# Nanobody mutations against a Metabacillus HPr family protein

The surface this nanobody covers is a largely helical patch on an HPr family phosphocarrier protein from Metabacillus. Methionine, leucine, alanine and other nonpolar side chains make up much of it, with polar and charged residues around the edge. Every structure and outcome described here is computed, and none has been measured in an experiment.

Target sequence: MIKKQFKMKPNTGIARLSAMLVIVSSRFSSKIELEYQGHKVNLKNSAQSLMELMDLKLYPGCQFLITVHGVDAYEALHTINVHIREAQAVKNSKKLVLLENVKLSL

Starting nanobody: EVQLVESGGGLVQAGESLRLSCAASGSISNRLGMGWYRQPPGKQREGVAAILRTGSPFYAESVKGRFAISKANAKNTVYLQMNSLRPEDTAVYYCKVDLPGSAYWGQGTQVTVSS

Computed backbone of the complex, before any changes:
């Protein structure tokens, strides 16, 4: 079991972040959970995961924990970290557009 | 204030189709997304399908390939096309809209699928 804490930056859209987390999590066999203010969301439950993430009321400056357990846990957490970094790097960047395309390729 | 009105539920035989509608009154221009939950008899409410403002759809594994969510932005309406219905799809179906900092639920519409 491995885990990492993340901070939500001001230009991060909750819907985009939530969709990316669900899409990326679906690629791995590990159990993946997001925790915020004592609330836990299973990221491997597709539509329910998405709606539960949006209910958490995440806002810029908040911190959340991602916990990963499974045989591909390192790859899963690394990939999540890269996608969160890219989604939060700059507004209107070429990288942000690519992350949106990944969300749409579902 | 936002109000959601579901319609389109009913009693059907297994293998038939239904289309649910959820119309929102009030402003939802800042919405994150809309979706459908269902509550089967004696069970906890579960997520069925969601659609983001951008049109990206998400489905529960149990309905993927049979159900299709869509929206009509000009009407503030989301639809759930339910094909190849099974008795286990029997539930009260609830519409939900997510806004920044809040969420609104409909009163629910009954879907009953007989074998």
């Amino acid at each position: 079991m491995i885990k990492k804490q993340f901070k939500m930056k001001p230009n991060t859209g909750i819907a985009r972040l939530s969709a990316m987390l669900v899409i990326v999590s679906s690629r791995f066999s590990s159990k993946i959970e997001l925790e915020y203010q004592g609330h836990k969301v299973n990221l491997k439950n597709s539509a329910q995961s998405l709606m539960e993430l949006m209910d958490l009321k995440l806002y810029p400056g908040c911190q959340f924990l991602i916990t990963v357990h499974g045989v591909d846990a390192y790859e899963a957490l690394h990939t999540i970290n890269v996608h969160i970094r890219e989604a939060q790097a700059v507004k209107n960047s070429k990288k942000l557009v690519l992350l949106e395309n990944v969300k749409l390729s579902l | 204030e936002v109000q959601l009105v579901e319609s389109g539920g009913g009693l059907v035989q297994a293998g038939e189709s239904l289309r649910l509608s959820c119309a929102a009154s009030g402003s939802i221009s800042n919405r994150l997304g809309m979706g459908w939950y269902r509550q089967p008899p004696g069970k906890q409410r579960e997520g069925v399908a969601a659609i983001l403002r951008t049109g990206s759809p998400f489905y529960a594994e149990s309905v993927k390939g049979r159900f299709a969510i869509s929206k009509a932005n000009a009407k503030n309406t989301v639809y759930l096309q339910m094909n190849s219905l099974r008795p286990e799809d029997t539930a009260v179906y609830y519409c939900k809209v997510d806004l920044p900092g809040s969420a609104y639920w409909g009163q629910g519409t009954q879907v009953t699928v007989s074998s």

Residues are numbered sequentially along each chain, so nanobody positions do not follow an antibody numbering scheme. In the starting model, binder L32, Y37, A50, L52 and F58 cover nonpolar target residues including A15, A19, L50, M51 and M54. The backbones of binder G47 and Y59 hydrogen-bond to target Q48 and S46, and binder K96 forms a salt bridge with target D55.

Each variant is made from, and compared with, the incumbent, meaning the best design up to that point.

## S56L

Binder S56, in CDR2, only grazes L104 near the target's C-terminus. Replacing it with leucine gives a predicted gain, and the variant becomes the incumbent. L56 rests against target L104, probably because a longer, nonpolar side chain can bury surface that serine hardly reaches.

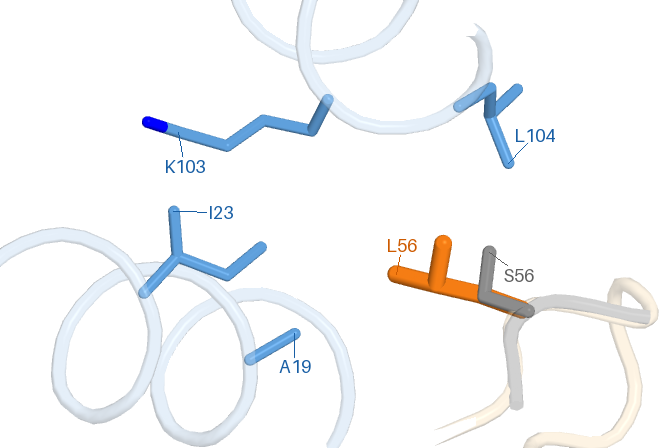
S56L is shown with target A19, I23, K103 and L104, with the old side chain gray, the new one orange and target residues blue, as in all the close-ups. Dashes in these pictures mark polar contacts in a single prediction; a bond that most other predictions lack is treated as absent in the text.

## G101R and S102A

These two mutations lie in CDR3, where G101 brushes target K57 and S102 has no lasting contact. The prediction is essentially unchanged, so neither is kept. R101 and A102 each make only glancing contact with K57, which suggests that the pair adds little to the interface.

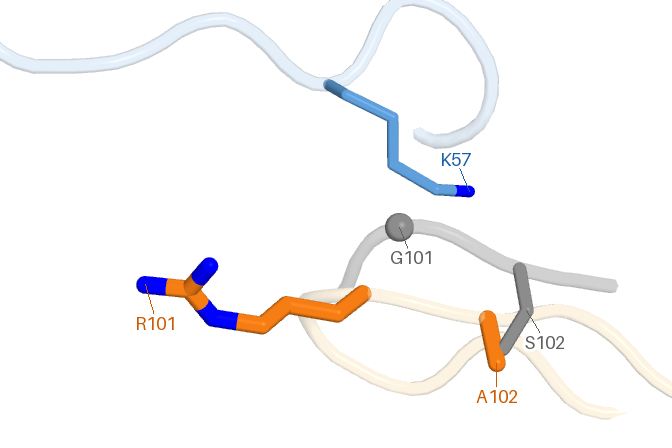
G101R and S102A are shown with target K57.

## L32V

In the incumbent, CDR1 residue L32 lies against target I14 and M54. Shortening it to valine brings a large predicted loss, and leucine stays. The model cannot place this variant on the target with confidence. One reading is that, at this stage, CDR1 relies on the leucine's reach to hold the nonpolar surface around M54.

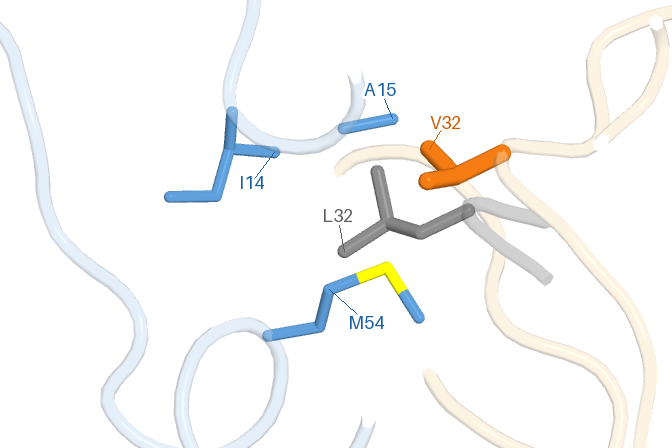
L32V is shown with target I14, A15 and M54.

## Y59M and K96P

Binder Y59, in CDR2, hydrogen-bonds through its backbone to target S46, while K96, in CDR3, pairs with target D55. Mutating both produces a large predicted loss, and the variant is dropped. No reliable binding mode emerges. Proline removes the charge needed for the salt bridge and may distort the base of CDR3, but its effect cannot be separated from that of the methionine.

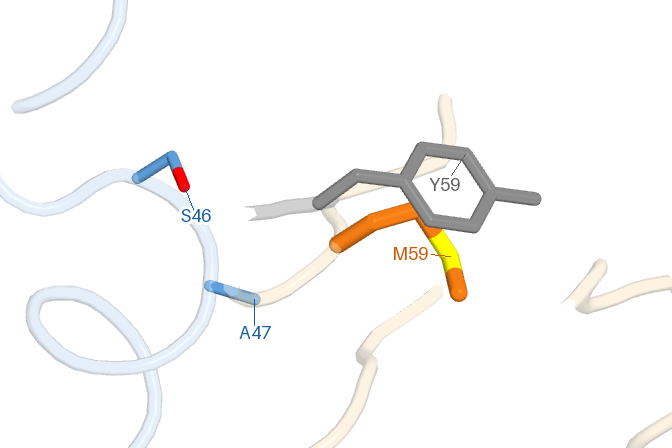
Y59M is shown with target S46 and A47.

## G33V

Binder G33, in CDR1, has no side chain and scarcely meets target M54. With valine here the result is a predicted gain, and G33V joins S56L in the incumbent. V33 contacts target L50 and M54, and binder L52 picks up target A19. The small branched side chain probably fills a nonpolar gap that glycine leaves open.

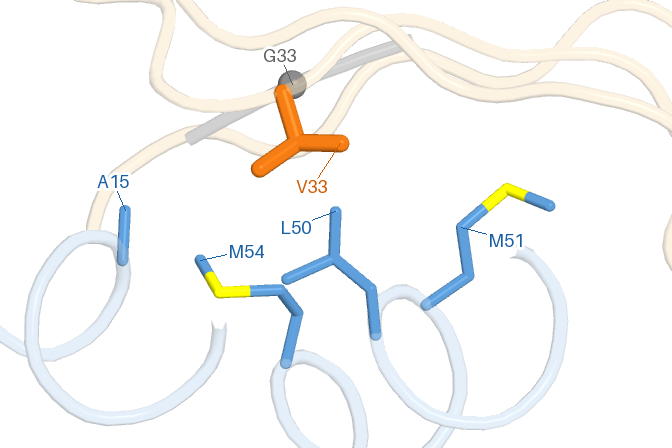
G33V is shown with target A15, L50, M51 and M54.

## A50L

The methyl group of A50, in the binder's CDR2, sits against target M51. A large predicted loss follows its replacement with leucine, so alanine is retained.

The new leucine touches target L50 as well as M51, and binder Y59 gains a main-chain hydrogen bond to the backbone of target A47. However, binder L32 loses target A15 and binder L52 loses target A19. The extra bulk appears to shift the nanobody, winning local contact at the expense of the fit elsewhere.

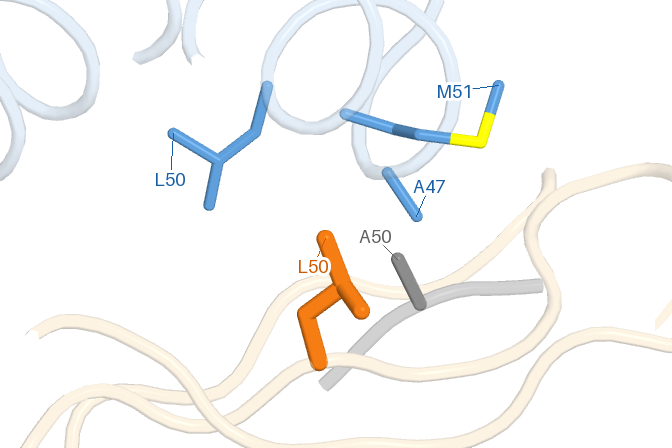
A50L is shown with target A47, L50 and M51.

## L32V with V33 present

This variant repeats L32V on the current incumbent, in which L32 contacts target A15 and M54. This time there is no appreciable predicted change, and the incumbent stands. V32 has no persistent contact with the target, while binder A50 gains target A47.

The two L32V variants differ only at position 33. A likely explanation is that V33 now covers M54 and makes the leucine dispensable. The cost of a mutation can depend strongly on its neighbours.

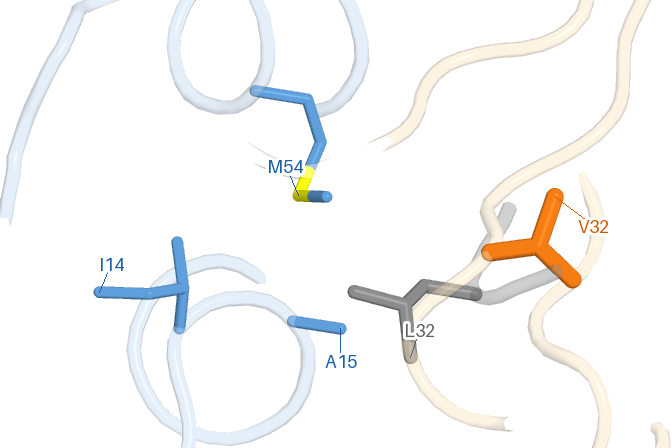
L32V is shown with target I14, A15 and M54.

## F58Y

The ring of CDR2 residue F58 lies on a nonpolar patch formed by target A19, V22, I23, A47 and L50. Tyrosine adds just a hydroxyl, yet the predicted loss is large and the mutation is discarded. The variant has no dependable modelled position on the target. The hydroxyl may be too bulky for the site, or may be buried without a hydrogen-bonding partner.

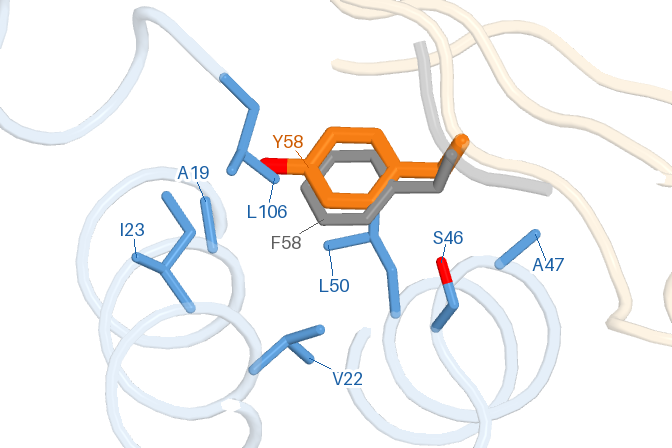
F58Y is shown with target A19, V22, I23, S46, A47, L50 and L106.

## L32K

Binder L32, still against target A15 and M54, is next changed to lysine. The outcome is neither a predicted gain nor a loss, and L32 remains. K32 keeps the same partners, presumably through the hydrocarbon part of its side chain, and binder A50 again reaches target A47. This fits a position that is tolerant once V33 is in place.

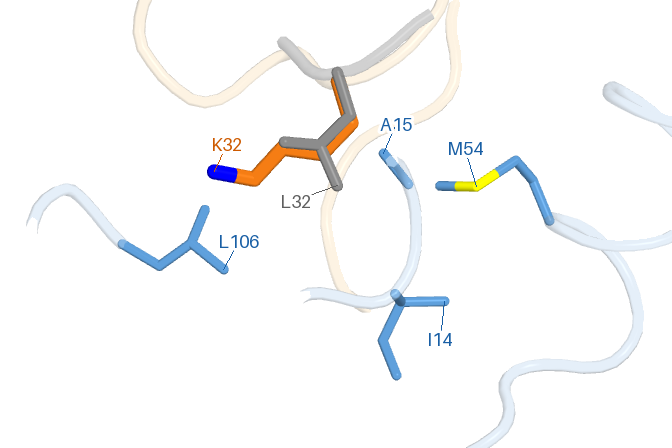
L32K is shown with target I14, A15, M54 and L106.

## F58L

Here leucine replaces the binder ring that spans target A19, V22, I23, A47 and L50. The variant suffers a large predicted loss and is not carried forward. L58 still meets I23, A47 and L50 but no longer reaches A19 or V22. Taken with F58Y, this suggests that the site needs both the breadth of an aromatic ring and a wholly nonpolar edge.

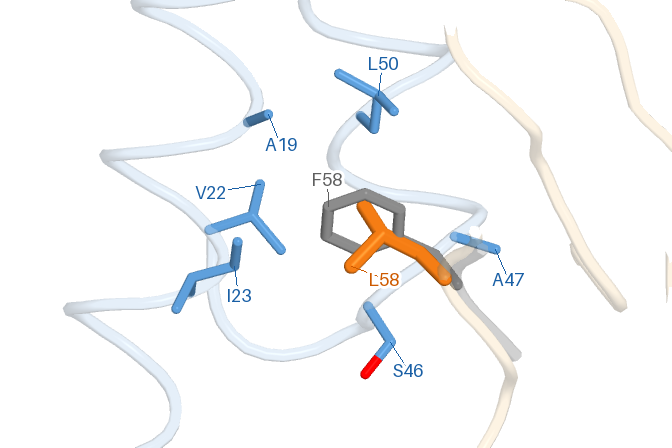
F58L is shown with target A19, V22, I23, S46, A47 and L50.

## V33Y and F58Y

Tyrosines replace binder V33, which contacts target L50 and M54, and binder F58, which covers the patch around target V22 and I23. Together they give a large predicted loss, leaving the incumbent as it is. The model finds no convincing complex. F58Y does this by itself, so the variant says little about tyrosine at position 33.

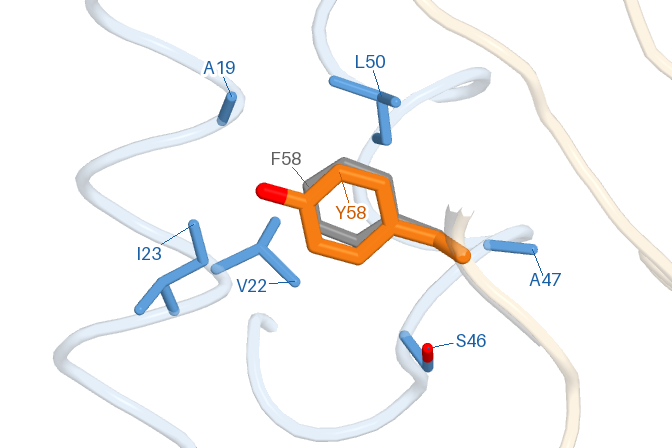
F58Y is shown with target A19, V22, I23, S46, A47 and L50, with the variant laid onto the earlier design's pose.

## V33Y and A50W

This variant puts aromatic side chains at binder V33, beside target L50 and M54, and at binder A50, beside target M51. The predicted loss is large, and both mutations are set aside. The nanobody's placement becomes uncertain. Crowding against the target helix is plausible, given the result for A50L, though neither mutation is isolated here.

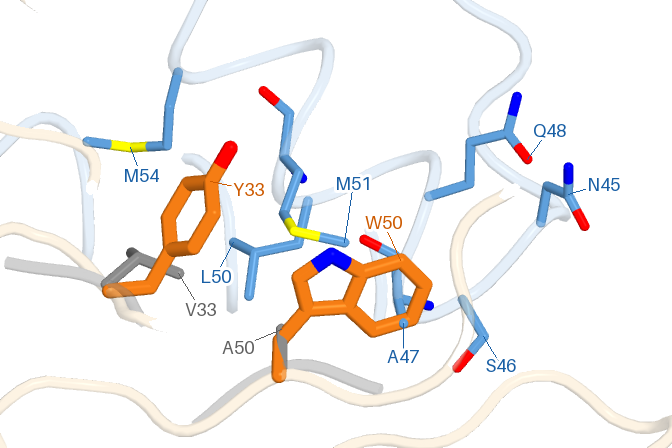
V33Y and A50W are shown with target N45, S46, A47, Q48, L50, M51 and M54, with the variant laid onto the earlier design's pose.

## G35L

Binder G35, at the end of CDR1, makes only slight contact with target M51. Introducing leucine leads to a large predicted loss, so glycine is kept. No trustworthy arrangement of the complex is found. Unlike the gap at position 33, the space here may be needed for target M51, or leucine may disturb the nanobody's own packing.

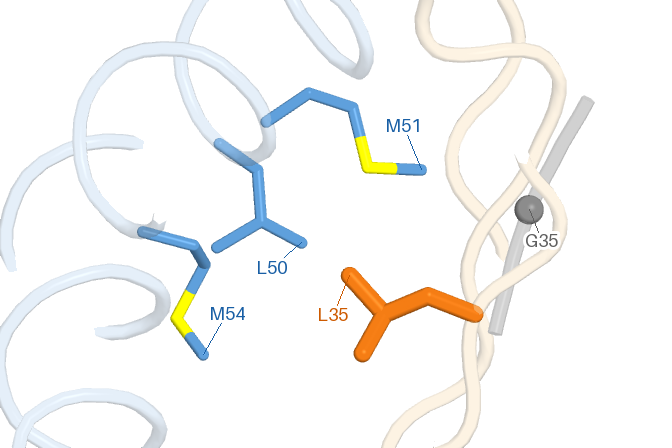
G35L is shown with target L50, M51 and M54.

## A50F

Phenylalanine takes the place of binder A50, the small residue facing target M51. This too is a large predicted loss, and the incumbent is unchanged. The model fails to settle on a binding mode. Every larger side chain tried at this position, alone or in a pair, accompanies a large loss, which points to very limited room.

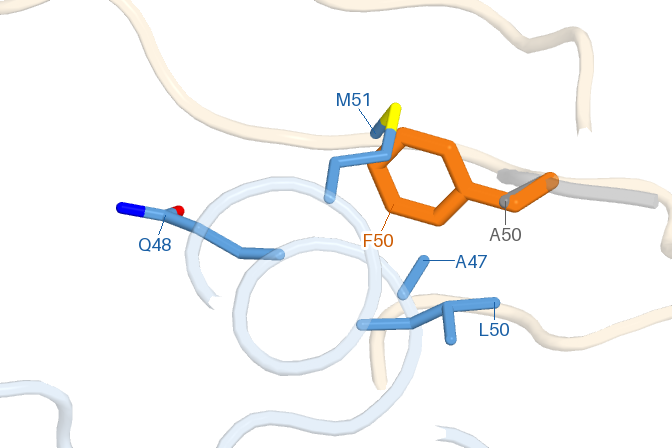
A50F is shown with target A47, Q48, L50 and M51, with the variant laid onto the earlier design's pose.

## R31E and G101R

Binder R31, in CDR1, has no consistent target contact, and G101, in CDR3, only skims target K57. The double mutation yields a predicted gain, and both changes enter the incumbent.

E31 lies against target G13 and A15, hydrogen-bonds to the backbone of target I14, A15 and R16, and forms a salt bridge with R16. These residues begin a helix, where exposed backbone NH groups suit a carboxylate. Arginine cannot accept those bonds and would tend to be repelled by R16.

R101 still only brushes target K57, but other contacts shift. Binder K96 gains target M51, P100 gains target I14, and the L99 backbone hydrogen-bonds to target K57. Binder L32 loses target A15 and M54. The contacts make R31E the likelier source of the gain, and G101R changed little when paired with S102A, but neither is tested alone.

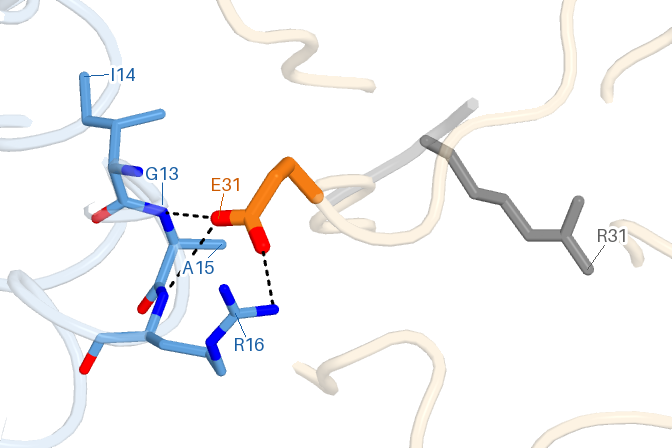
R31E is shown with target G13, I14, A15 and R16, with the old binder laid onto the new pose.

## Y59F

Binder Y59, whose backbone bonds to target S46, loses its hydroxyl in this variant. The prediction holds about level, and tyrosine stays. F59 makes the same hydrogen bond, as expected for a main-chain interaction, so the hydroxyl seems to matter little.

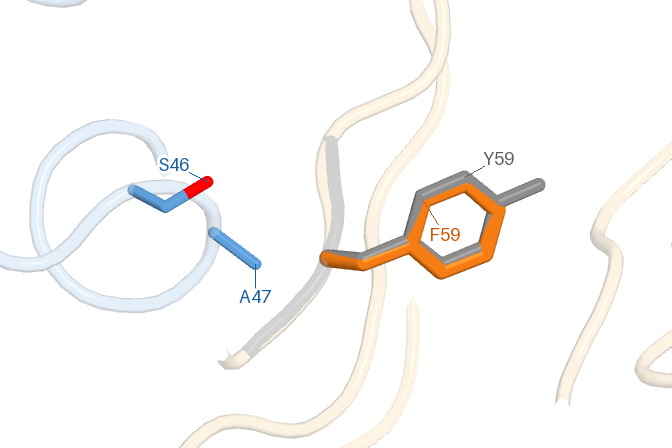
Y59F is shown with target S46 and A47, with the old binder laid onto the new pose.

## A50W and D98L

Binder A50 faces target M51, while CDR3 residue D98 touches target M54 and sits near the like charge of target D55. Changing them to tryptophan and leucine causes a large predicted loss, and neither is adopted. The complex cannot be modelled with confidence. Bulk at position 50 could account for this, leaving the effect of D98L unknown.

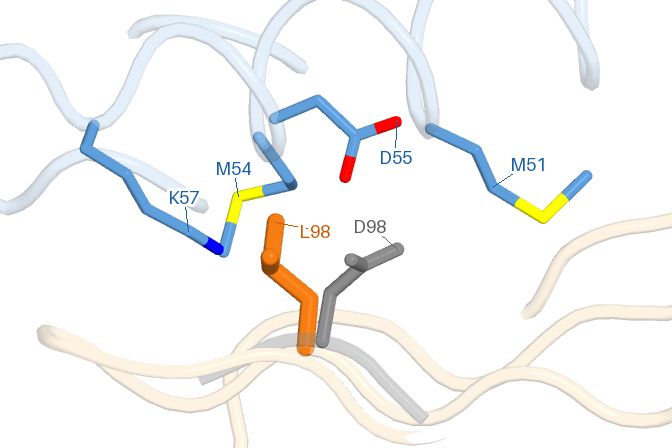
D98L is shown with target M51, M54, D55 and K57, with the variant laid onto the earlier design's pose.

## D98S

Serine replaces binder D98, removing the negative charge beside target M54 and D55. No clear predicted gain or loss results, so the incumbent keeps D98. S98 still contacts M54, and binder A50 gains target A47, but the backbones of binder L99 and S102 lose their hydrogen bonds to target K57. Those lost bonds may offset any relief from charge repulsion.

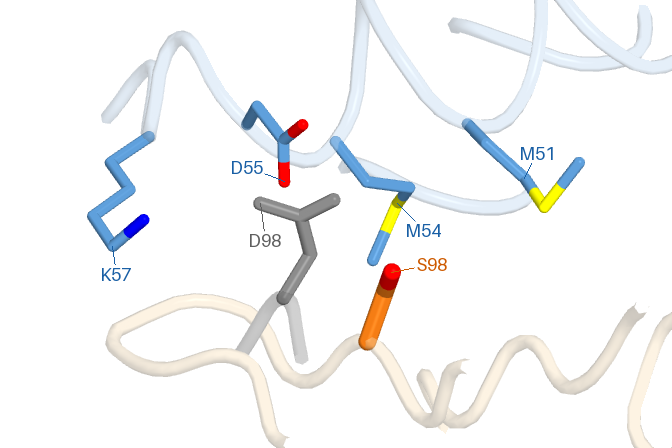
D98S is shown with target M51, M54, D55 and K57.

## The resulting design

The best design overall carries R31E, G33V, S56L and G101R. It shows a large predicted gain over the starting nanobody, and its interface is modelled with confidence.

Final nanobody: EVQLVESGGGLVQAGESLRLSCAASGSISNELVMGWYRQPPGKQREGVAAILRTGLPFYAESVKGRFAISKANAKNTVYLQMNSLRPEDTAVYYCKVDLPRSAYWGQGTQVTVSS

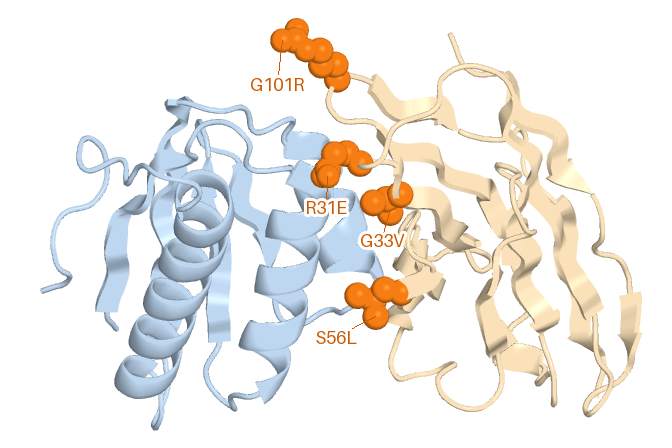
The whole final complex is shown with the target pale blue, the binder pale orange and the side chains that differ from the start as orange spheres.

## What this target wants from a binder

The predictions favor a closely fitted nonpolar core. Binder position 58 needs phenylalanine over target A19, V22, I23, A47 and L50, and valine at position 33 suits target L50 and M54. Small residues at binder positions 35 and 50 appear to leave room for target M51, which binder Y37 and K96 also contact, while binder L52 covers target A19. Leucine at position 56 is favored when introduced, although its contact with target L104 is not a steady feature of the final model.

At the rim, the favored design places glutamate at position 31 against the start of the target helix at I14 to R16, and keeps lysine at position 96 opposite target D55. Neither is mutated on its own. Binder backbone groups add hydrogen bonds, from G47 to target Q48, Y59 to target S46, and L99 and S102 to target K57.

The models tolerate valine or lysine at binder position 32 once V33 is present, as well as phenylalanine at 59 and serine at 98. They argue against enlarging positions 35 and 50, shortening L32 while position 33 is still glycine, and exchanging F58 for a smaller or more polar side chain.